Researcher: The starting design is an antibody Fv against a peptidase propeptide and YPEB domain-containing protein from Alphaproteobacteria.

Target: MKHLILAAPFVLLVATPALADDRPPTPDERVRIEAALRGEGYTSWGSIELDDNRVWEVDDAIDDEGKEWDLELDTQSLAISKKDD

Starting design: VH: EVQLVQSGAEVKKPGASVKVSCKASGYTFTSGYIHWVRQAPGQGLEWIGGIKPKNGKTKYRQKFQGRVTMTADTSTSTVYMELSSLRSEDTAVYYCARRYLERRPGGVTRFIGVWGQGTLVTVSS VL: DVQVTQSPSSLSASVGDRVTITCRSSQSLLSGNGSNSLSWYLHKPGKAPQLLIYEASTRASGVPDRFSGSGSGTDFTLTISSLQPEDFATYYCMQQYEIPLTFGQGTKVEIK

Here is the predicted structure of the unmutated complex.
Amino acid sequence: MKHLILAAPFVLLVATPALADDRPPTPDERVRIEAALRGEGYTSWGSIELDDNRVWEVDDAIDDEGKEWDLELDTQSLAISKKDD
Amino acid sequence: EVQLVQSGAEVKKPGASVKVSCKASGYTFTSGYIHWVRQAPGQGLEWIGGIKPKNGKTKYRQKFQGRVTMTADTSTSTVYMELSSLRSEDTAVYYCARRYLERRPGGVTRFIGVWGQGTLVTVSS
Amino acid sequence: DVQVTQSPSSLSASVGDRVTITCRSSQSLLSGNGSNSLSWYLHKPGKAPQLLIYEASTRASGVPDRFSGSGSGTDFTLTISSLQPEDFATYYCMQQYEIPLTFGQGTKVEIK
């Protein structure tokens, strides 16, 4: 084991992919998220982003009474897990 | 009537910072995002980011991440954009602009429709 | 990021001409609520940008009837039906479908 060779495993990893702390949804994800928003009675919304806390963050969702909400949706079920006015 | 009034022109040296203010009047200040957009000489419009004054939430274009800070003071209905480590290519007119909601048949729509008068920032040696 | 590209980059026209400017998006801007998140702006030197059209086709308040917008999805058009001297300006499309918000590169309209 002489040294330097095969130290490879350590190399890495720093790099976990520093992807996407806040990324937009893919087209398929967006279709499902927007359907969930309409199903909950929202008529309009601003940006949708995946938070690195692993929720969908939806800005300025407008309900059928015209009130604005910031929403968080669970990434698997798309249920609203947080709702702030 | 909604108005956005910005602070006056600034001249800065490279490496300095600038803080531009944008004071809103004529509406409840906390609703929606205030956006910042710039135009360098001979260039098009470029979105920098935005802030929601109600909760301080910000979104920044990646190229400005780490150099821009946006803040809001709800007691004075003012937002601020601070850009640090200035370079000559940051010379531009900086605009604040406000999202607007309009109710119409079919629901509420959003658009960016009210703009400040612009603030010239000149970065020169 | 969503990119929007305008055509042409510049044009010259006479008063009274019909002018069309196109904006093409790298992704569909049609959201699940049935609206297209595209706006058109007019920008003159020394002035703030002025909103002309939002949601692809809705004219903003106070904007003359000669301005109209059309299109859906990825392809959008601004039309000026009869160009006036005050319409000399640079025109921008902007998408607000997703962050970051992005503008087209602009179309400079010069009046002969």

How does it sit?

Modeller: All structures and outcomes here are computed predictions, not measurements. Numbering is sequential along each chain; H: and L: mark the heavy and light chains, and unprefixed residues are the target's.

In CDR-H2, H:Lys52, H:Lys57 and H:Lys59 form salt bridges across an acidic patch of Glu49, Glu57, Asp59, Asp60 and Asp70. In CDR-H3, H:Arg99 pairs with Asp60 and Glu68, while H:Arg110 lies against Trp45. The light chain also reaches Trp45 and the helical residues Arg30, Glu34 and Arg38. This is our first baseline.

Researcher: What does H:Lys54→Arg + H:Gly106→Pro + L:Tyr97→Phe do?

Modeller: It is expected to reduce affinity. In the baseline, H:Lys54 hydrogen-bonds to the Asp85 backbone and L:Tyr97 to Arg30. Phenylalanine lacks the hydroxyl, and proline may constrain CDR-H3, but without a reliable pose the cause is uncertain.

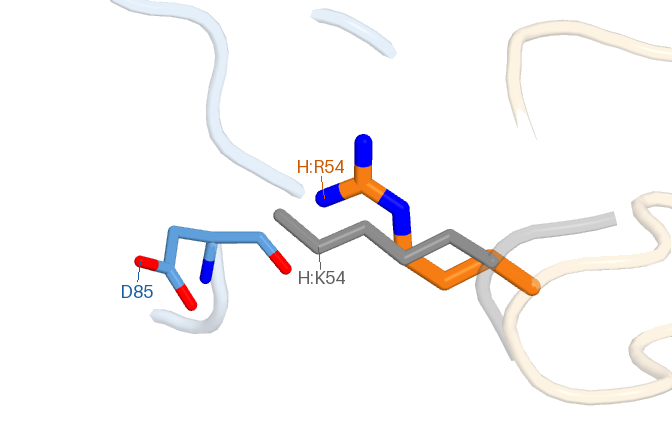
H:Lys54→Arg beside Asp85, with the old side chain gray, the new one orange and the target blue. In every panel, a dashed line is a polar contact in that particular model; the text counts only contacts that most of the models share.

Researcher: And H:Lys57→His + L:Ser31→Tyr + L:Tyr97→Asp?

Modeller: That is predicted to be strongly deleterious, and the candidate cannot be placed with confidence. Mostly neutral histidine probably gives up the lysine's salt bridges to Glu57 and Asp59, though the light-chain mutations near Glu34 and Arg30 may contribute.

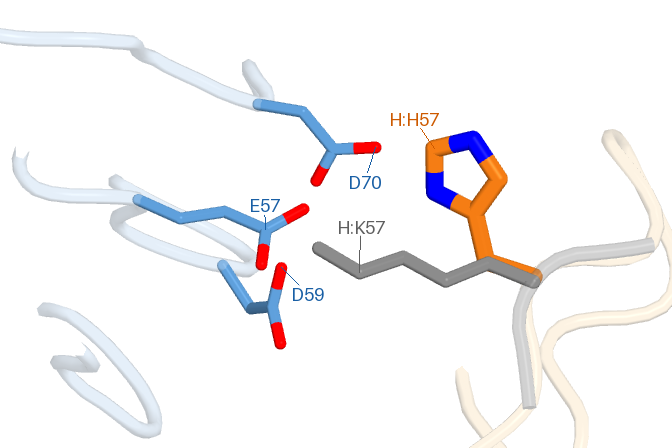
H:Lys57→His laid onto the baseline pose, with Glu57, Asp59 and Asp70.

Researcher: What about H:Gly32→Thr + H:Arg99→Lys?

Modeller: The prediction is neutral, so the baseline stays. Lysine keeps the salt bridge to Asp60 but not Glu68, threonine finds no lasting partner, and H:Val108 loses its backbone bond to Ser44. Those lost contacts seem dispensable here.

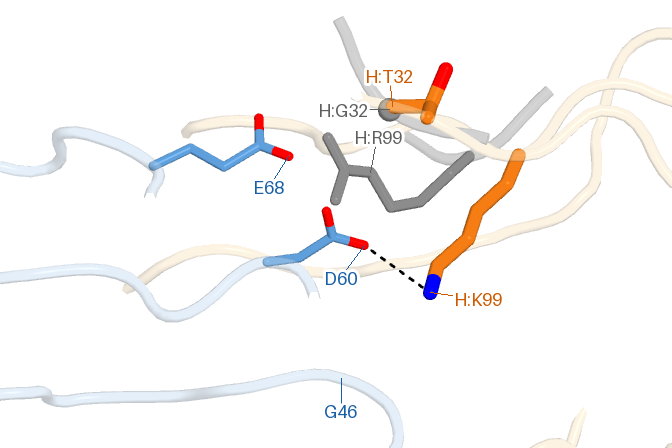
H:Gly32→Thr + H:Arg99→Lys, with Gly46, Asp60 and Glu68.

Researcher: H:Gly32→Arg + H:Lys54→Tyr?

Modeller: Expected affinity falls sharply, and no dependable pose emerges. Arginine may crowd a site where glycine only grazes Glu68, while tyrosine removes a positive charge beside Asp85.

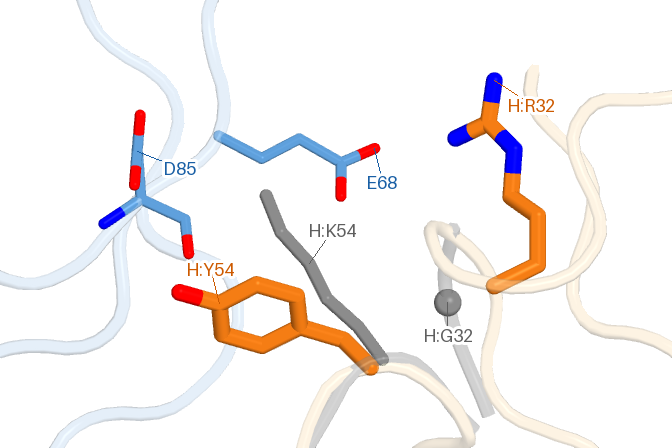
H:Gly32→Arg + H:Lys54→Tyr laid onto the baseline pose, with Glu68 and Asp85.

Researcher: How does H:Arg103→Tyr + H:Arg110→Tyr fare?

Modeller: It is expected to reduce affinity greatly. H:Arg103 only brushes Glu65 and Gly66, whereas H:Arg110 hydrogen-bonds to Ser44 and the Trp45 backbone. The new arrangement is unresolved, but shedding positive charge plausibly hurts against this acidic surface.

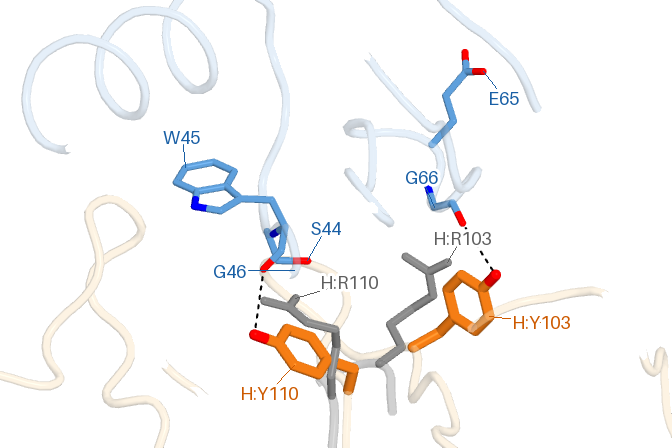
H:Arg103→Tyr + H:Arg110→Tyr, with Ser44, Trp45, Glu65 and Gly66.

Researcher: And H:Ser31→Asn + L:Tyr97→Leu?

Modeller: This pair is predicted to be beneficial and becomes the baseline. In CDR-H1, the longer asparagine rests against Glu68 and hydrogen-bonds to it, where serine hardly reaches. Leucine stays against Arg30 without tyrosine's hydrogen bond. Either mutation could be responsible, despite some lost contact with Asp85 and Ser44.

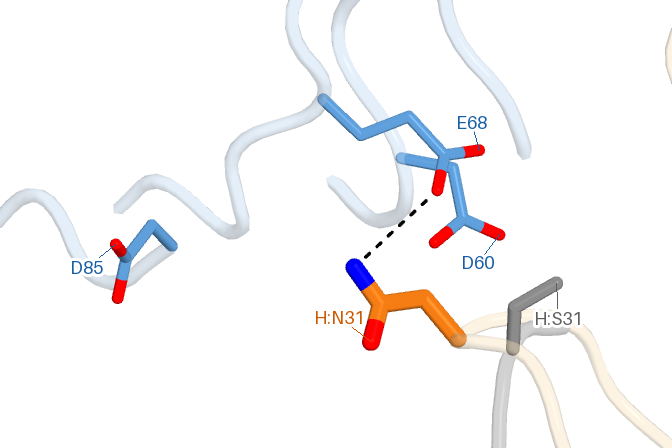
H:Ser31→Asn, the old binder laid onto the new pose, with Asp60, Glu68 and Asp85.

Researcher: What about H:Asn31→Ser + H:Arg110→Tyr?

Modeller: That is predicted to be deleterious. Serine still bonds to Glu68 but loses the packing, and H:Arg99 loses its bridge there. Tyrosine lies against Trp45 without arginine's bond to that backbone, so bulk alone may not suffice.

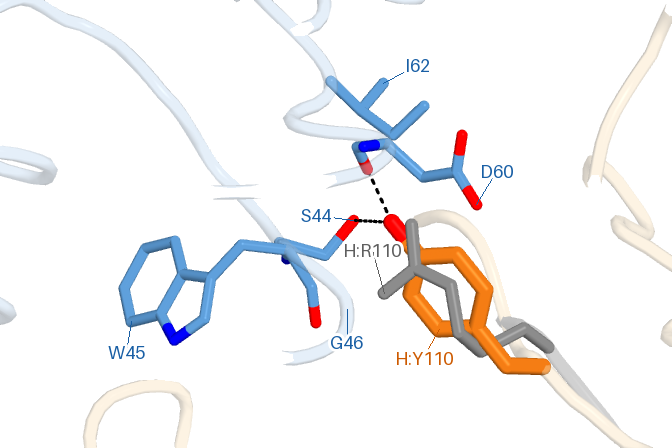
H:Arg110→Tyr, with Ser44, Trp45 and Asp60.

Researcher: H:Arg103→Asn + L:Ser31→Ile?

Modeller: Expected affinity is about unchanged, and neither is kept. Both positions are peripheral in this pose: asparagine drops a faint contact with Glu65 and Gly66, and isoleucine skims Glu34 and Trp45 as serine does.

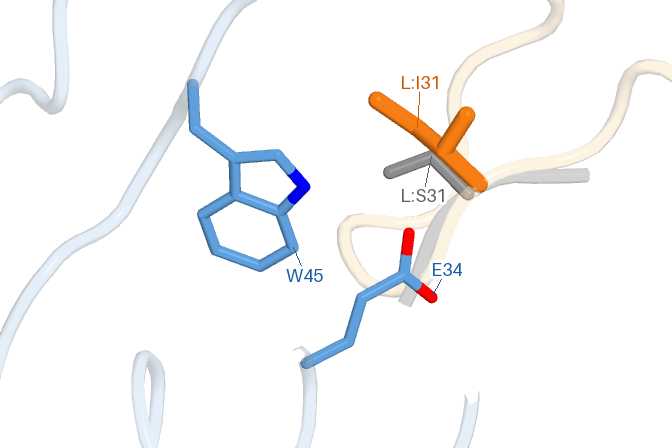
L:Ser31→Ile beside Glu34 and Trp45.

Researcher: What does H:Lys57→Ser + L:Ser31→His + L:Gly32→His do?

Modeller: A large loss of affinity is expected, with no trustworthy pose. Serine cannot form salt bridges with Glu57 and Asp59. The L:Gly32 backbone hydrogen-bonds to Glu34 and Arg38, a close approach that histidines might obstruct.

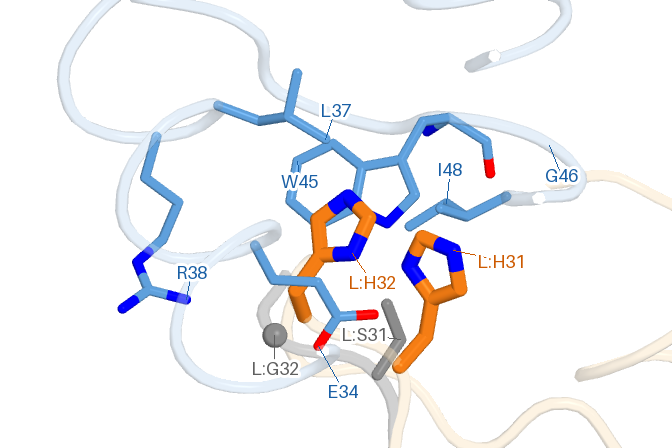
L:Ser31→His + L:Gly32→His laid onto the baseline pose, with Glu34, Arg38 and Trp45.

Researcher: And H:Lys52→Val + L:Glu98→Ile?

Modeller: The prediction is strongly deleterious. In the baseline, H:Lys52 bridges Asp59, Asp60 and Asp70, and L:Glu98 pairs with Arg30. Hydrophobic replacements cannot match those charges, which may be why no clear pose appears.

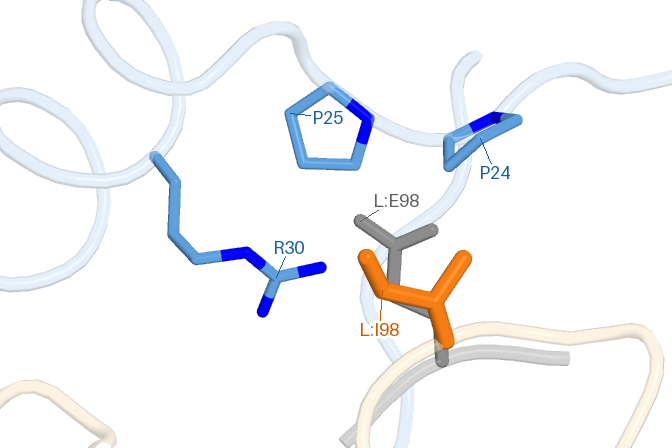
L:Glu98→Ile, with Pro24, Pro25 and Arg30.

Researcher: H:Val108→Thr + L:Asn33→Tyr?

Modeller: This candidate is expected to enhance affinity and is the new baseline. Tyrosine spreads over Thr43, Ser44 and Trp45, bonding to the backbone of Trp45 instead of Thr43. Threonine stays against Ile62, and its backbone bonds to Ser44. The ring's broader coverage plausibly helps, though its effect is not isolated.

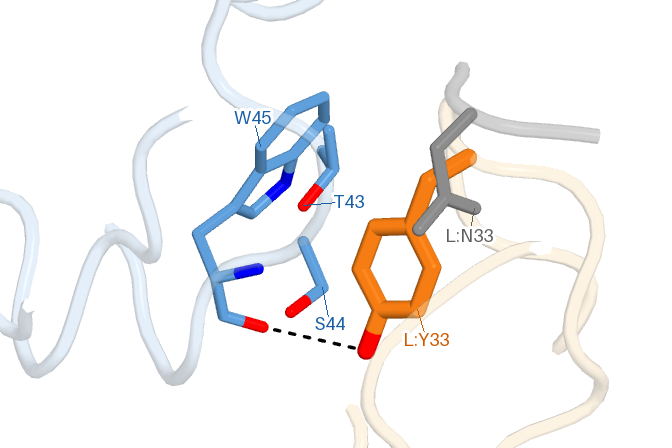
L:Asn33→Tyr, with Thr43, Ser44 and Trp45.

Researcher: How about L:Gly32→Ser + L:Tyr33→Phe + L:Ile99→Asn?

Modeller: Together they are expected to reduce affinity. Serine bonds to Glu34 but not Arg38. Phenylalanine sits against Arg38 and Trp45, without tyrosine's bond to the Trp45 backbone, and H:Lys54 loses its bond to Asp85. Asparagine's new hydrogen bond to Glu49 apparently cannot compensate.

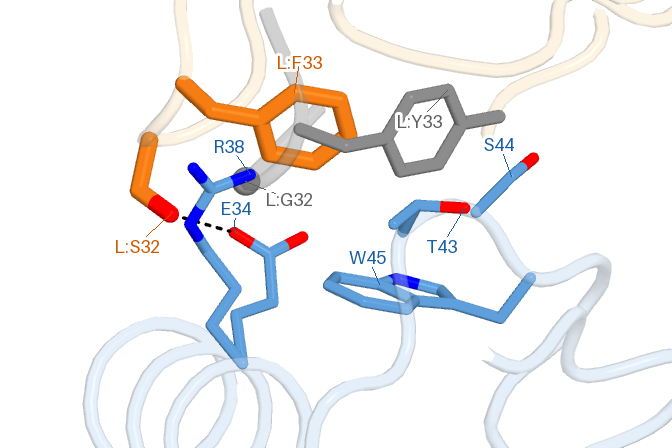
L:Gly32→Ser + L:Tyr33→Phe, with Glu34, Arg38 and Trp45.

Researcher: H:Arg99→Lys + L:Ile99→Asn?

Modeller: This is predicted to be neutral, leaving the baseline in place. Lysine lets go of Asp60 and Glu68, and asparagine, like isoleucine, only grazes Ser47 and Glu49. Ser44 loses its bond to H:Thr108 but gains packing from H:Arg110.

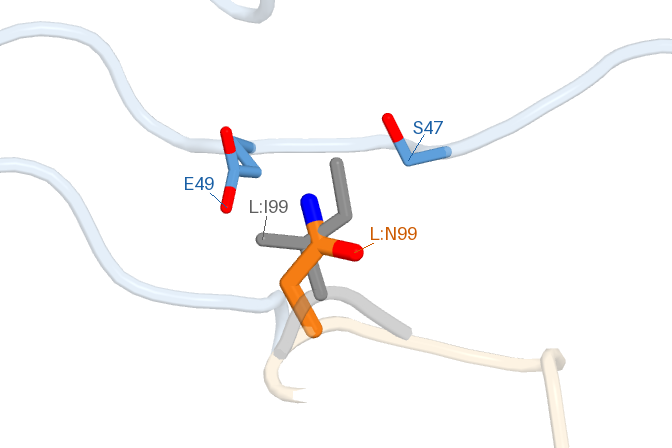
L:Ile99→Asn beside Ser47 and Glu49.

Researcher: And H:Arg99→Lys + H:Thr108→Val + L:Ile99→Asn?

Modeller: That combination is predicted to be beneficial, and all three carry forward. Lysine again has no steady partner and valine rests on Ile62, but asparagine now packs against Glu49 and hydrogen-bonds to it. Only valine distinguishes this from the previous candidate, so it appears preferable in this background. The contacts do not explain how it influences the light chain.

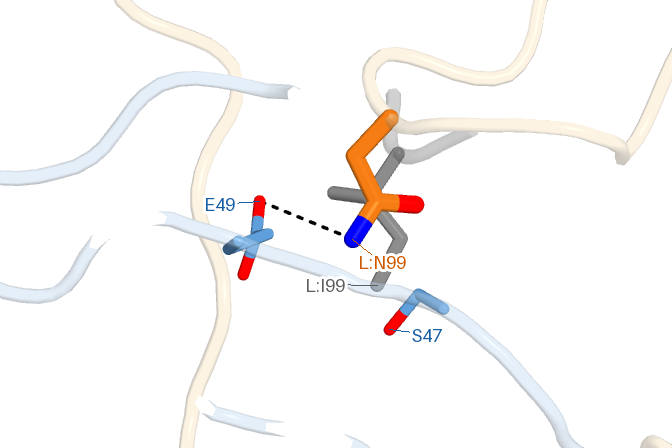
L:Ile99→Asn, with Ser47 and Glu49.

Researcher: What about H:Arg103→Trp + L:Ser31→Asn + L:Gly32→Ser?

Modeller: Lower affinity is expected. Tryptophan loses the bond that H:Arg103 now makes to the Gly66 backbone, and asparagine remains marginal near Glu34. Yet serine bonds to Glu34 and Arg38, and H:Lys52 gains a bridge to Glu68, so contacts explain this only partly.

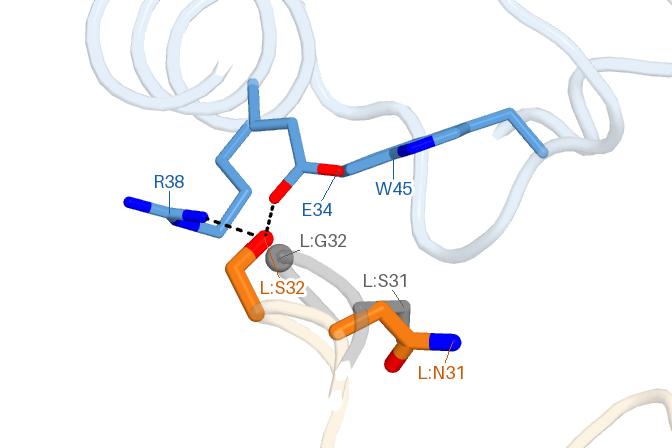
L:Ser31→Asn + L:Gly32→Ser, with Glu34, Arg38 and Trp45.

Researcher: H:Arg110→Met + L:Glu98→Gln?

Modeller: The pair is predicted to be deleterious. Methionine still touches Trp45 but loses the hydrogen bonds to Ser44 and the Asp60 backbone. Glutamine turns the Arg30 salt bridge into a hydrogen bond. These losses seem to outweigh a new bridge from H:Lys99 to Asp60.

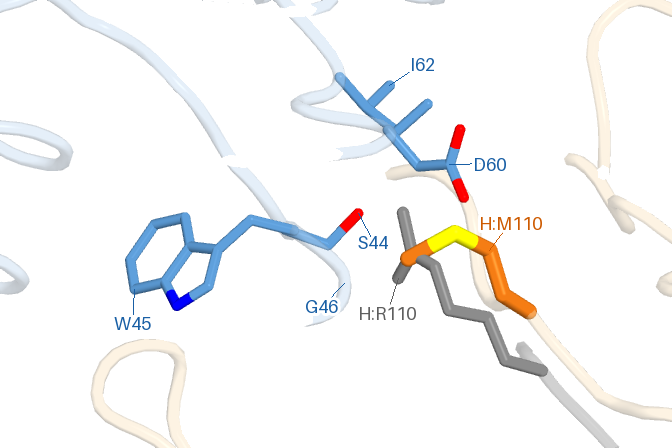
H:Arg110→Met, with Ser44, Trp45 and Asp60.

Researcher: And H:Asn31→Ser + H:Arg110→Met?

Modeller: It too is expected to reduce affinity. Serine scarcely reaches Glu68, and methionine leaves Ser44 and Trp45, only brushing Asp60. H:Arg103 also loses its Gly66 bond, although H:Lys54 gains a bridge to Asp85.

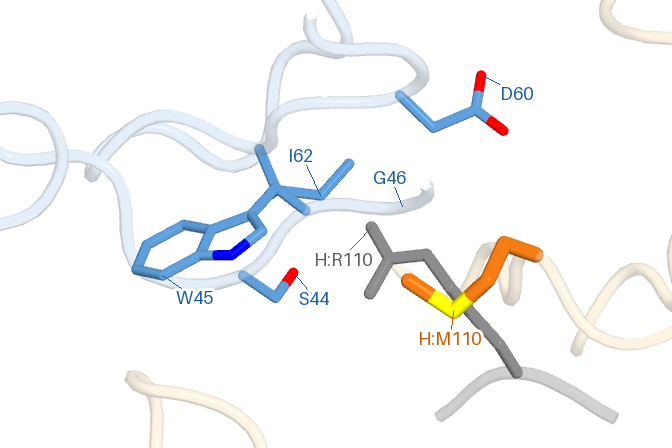
H:Arg110→Met, with Ser44, Trp45, Asp60 and Ile62.

Researcher: What does H:Tyr33→Lys + L:Glu98→Val do?

Modeller: It is predicted to be strongly deleterious. Lysine replaces tyrosine's packing and hydrogen bond at Asp59 with bridges to Asp59 and Asp60, but H:Lys57 and H:Lys59 lose theirs to Asp59, suggesting competition. Valine stays against Pro24 and forfeits the Arg30 bridge.

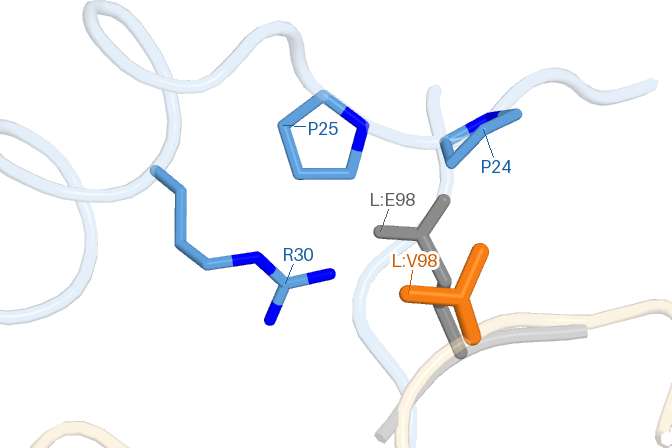
L:Glu98→Val, with Pro24, Pro25 and Arg30.

Researcher: Which design comes out best overall?

Modeller: The one carrying H:Ser31→Asn + H:Arg99→Lys + L:Asn33→Tyr + L:Tyr97→Leu + L:Ile99→Asn. It is expected to enhance affinity greatly over the start, with moderate confidence in its modelled interface.

Final design: VH: EVQLVQSGAEVKKPGASVKVSCKASGYTFTNGYIHWVRQAPGQGLEWIGGIKPKNGKTKYRQKFQGRVTMTADTSTSTVYMELSSLRSEDTAVYYCARKYLERRPGGVTRFIGVWGQGTLVTVSS VL: DVQVTQSPSSLSASVGDRVTITCRSSQSLLSGYGSNSLSWYLHKPGKAPQLLIYEASTRASGVPDRFSGSGSGTDFTLTISSLQPEDFATYYCMQQLENPLTFGQGTKVEIK

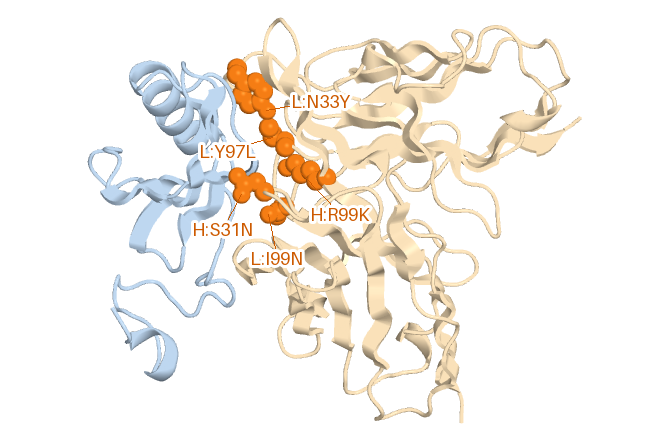
The final complex, target pale blue and binder pale orange, with side chains that differ from the start as orange spheres.

Researcher: So what does this target want from a binder?

Modeller: The predictions favor matched charges: H:Lys52, H:Lys57 and H:Lys59 over the acidic patch, and L:Glu98 opposite Arg30. Around Ser44 and Trp45, they favor side chains that both pack and hydrogen-bond, namely H:Arg110 and L:Tyr33, as H:Tyr33 does at Asp59. Tiny L:Gly32 suits the close approach to Glu34 and Arg38, the amides H:Asn31 and L:Asn99 suit Glu68 and Glu49, and aliphatic H:Val108 and L:Leu97 cover Ile62 and Arg30.

Because the mutations come in groups, these preferences are largely inferred. The predictions argue against neutralizing those charge pairs, replacing H:Arg110, enlarging L:Gly32, or adding a lysine where others already engage the same acidic residue.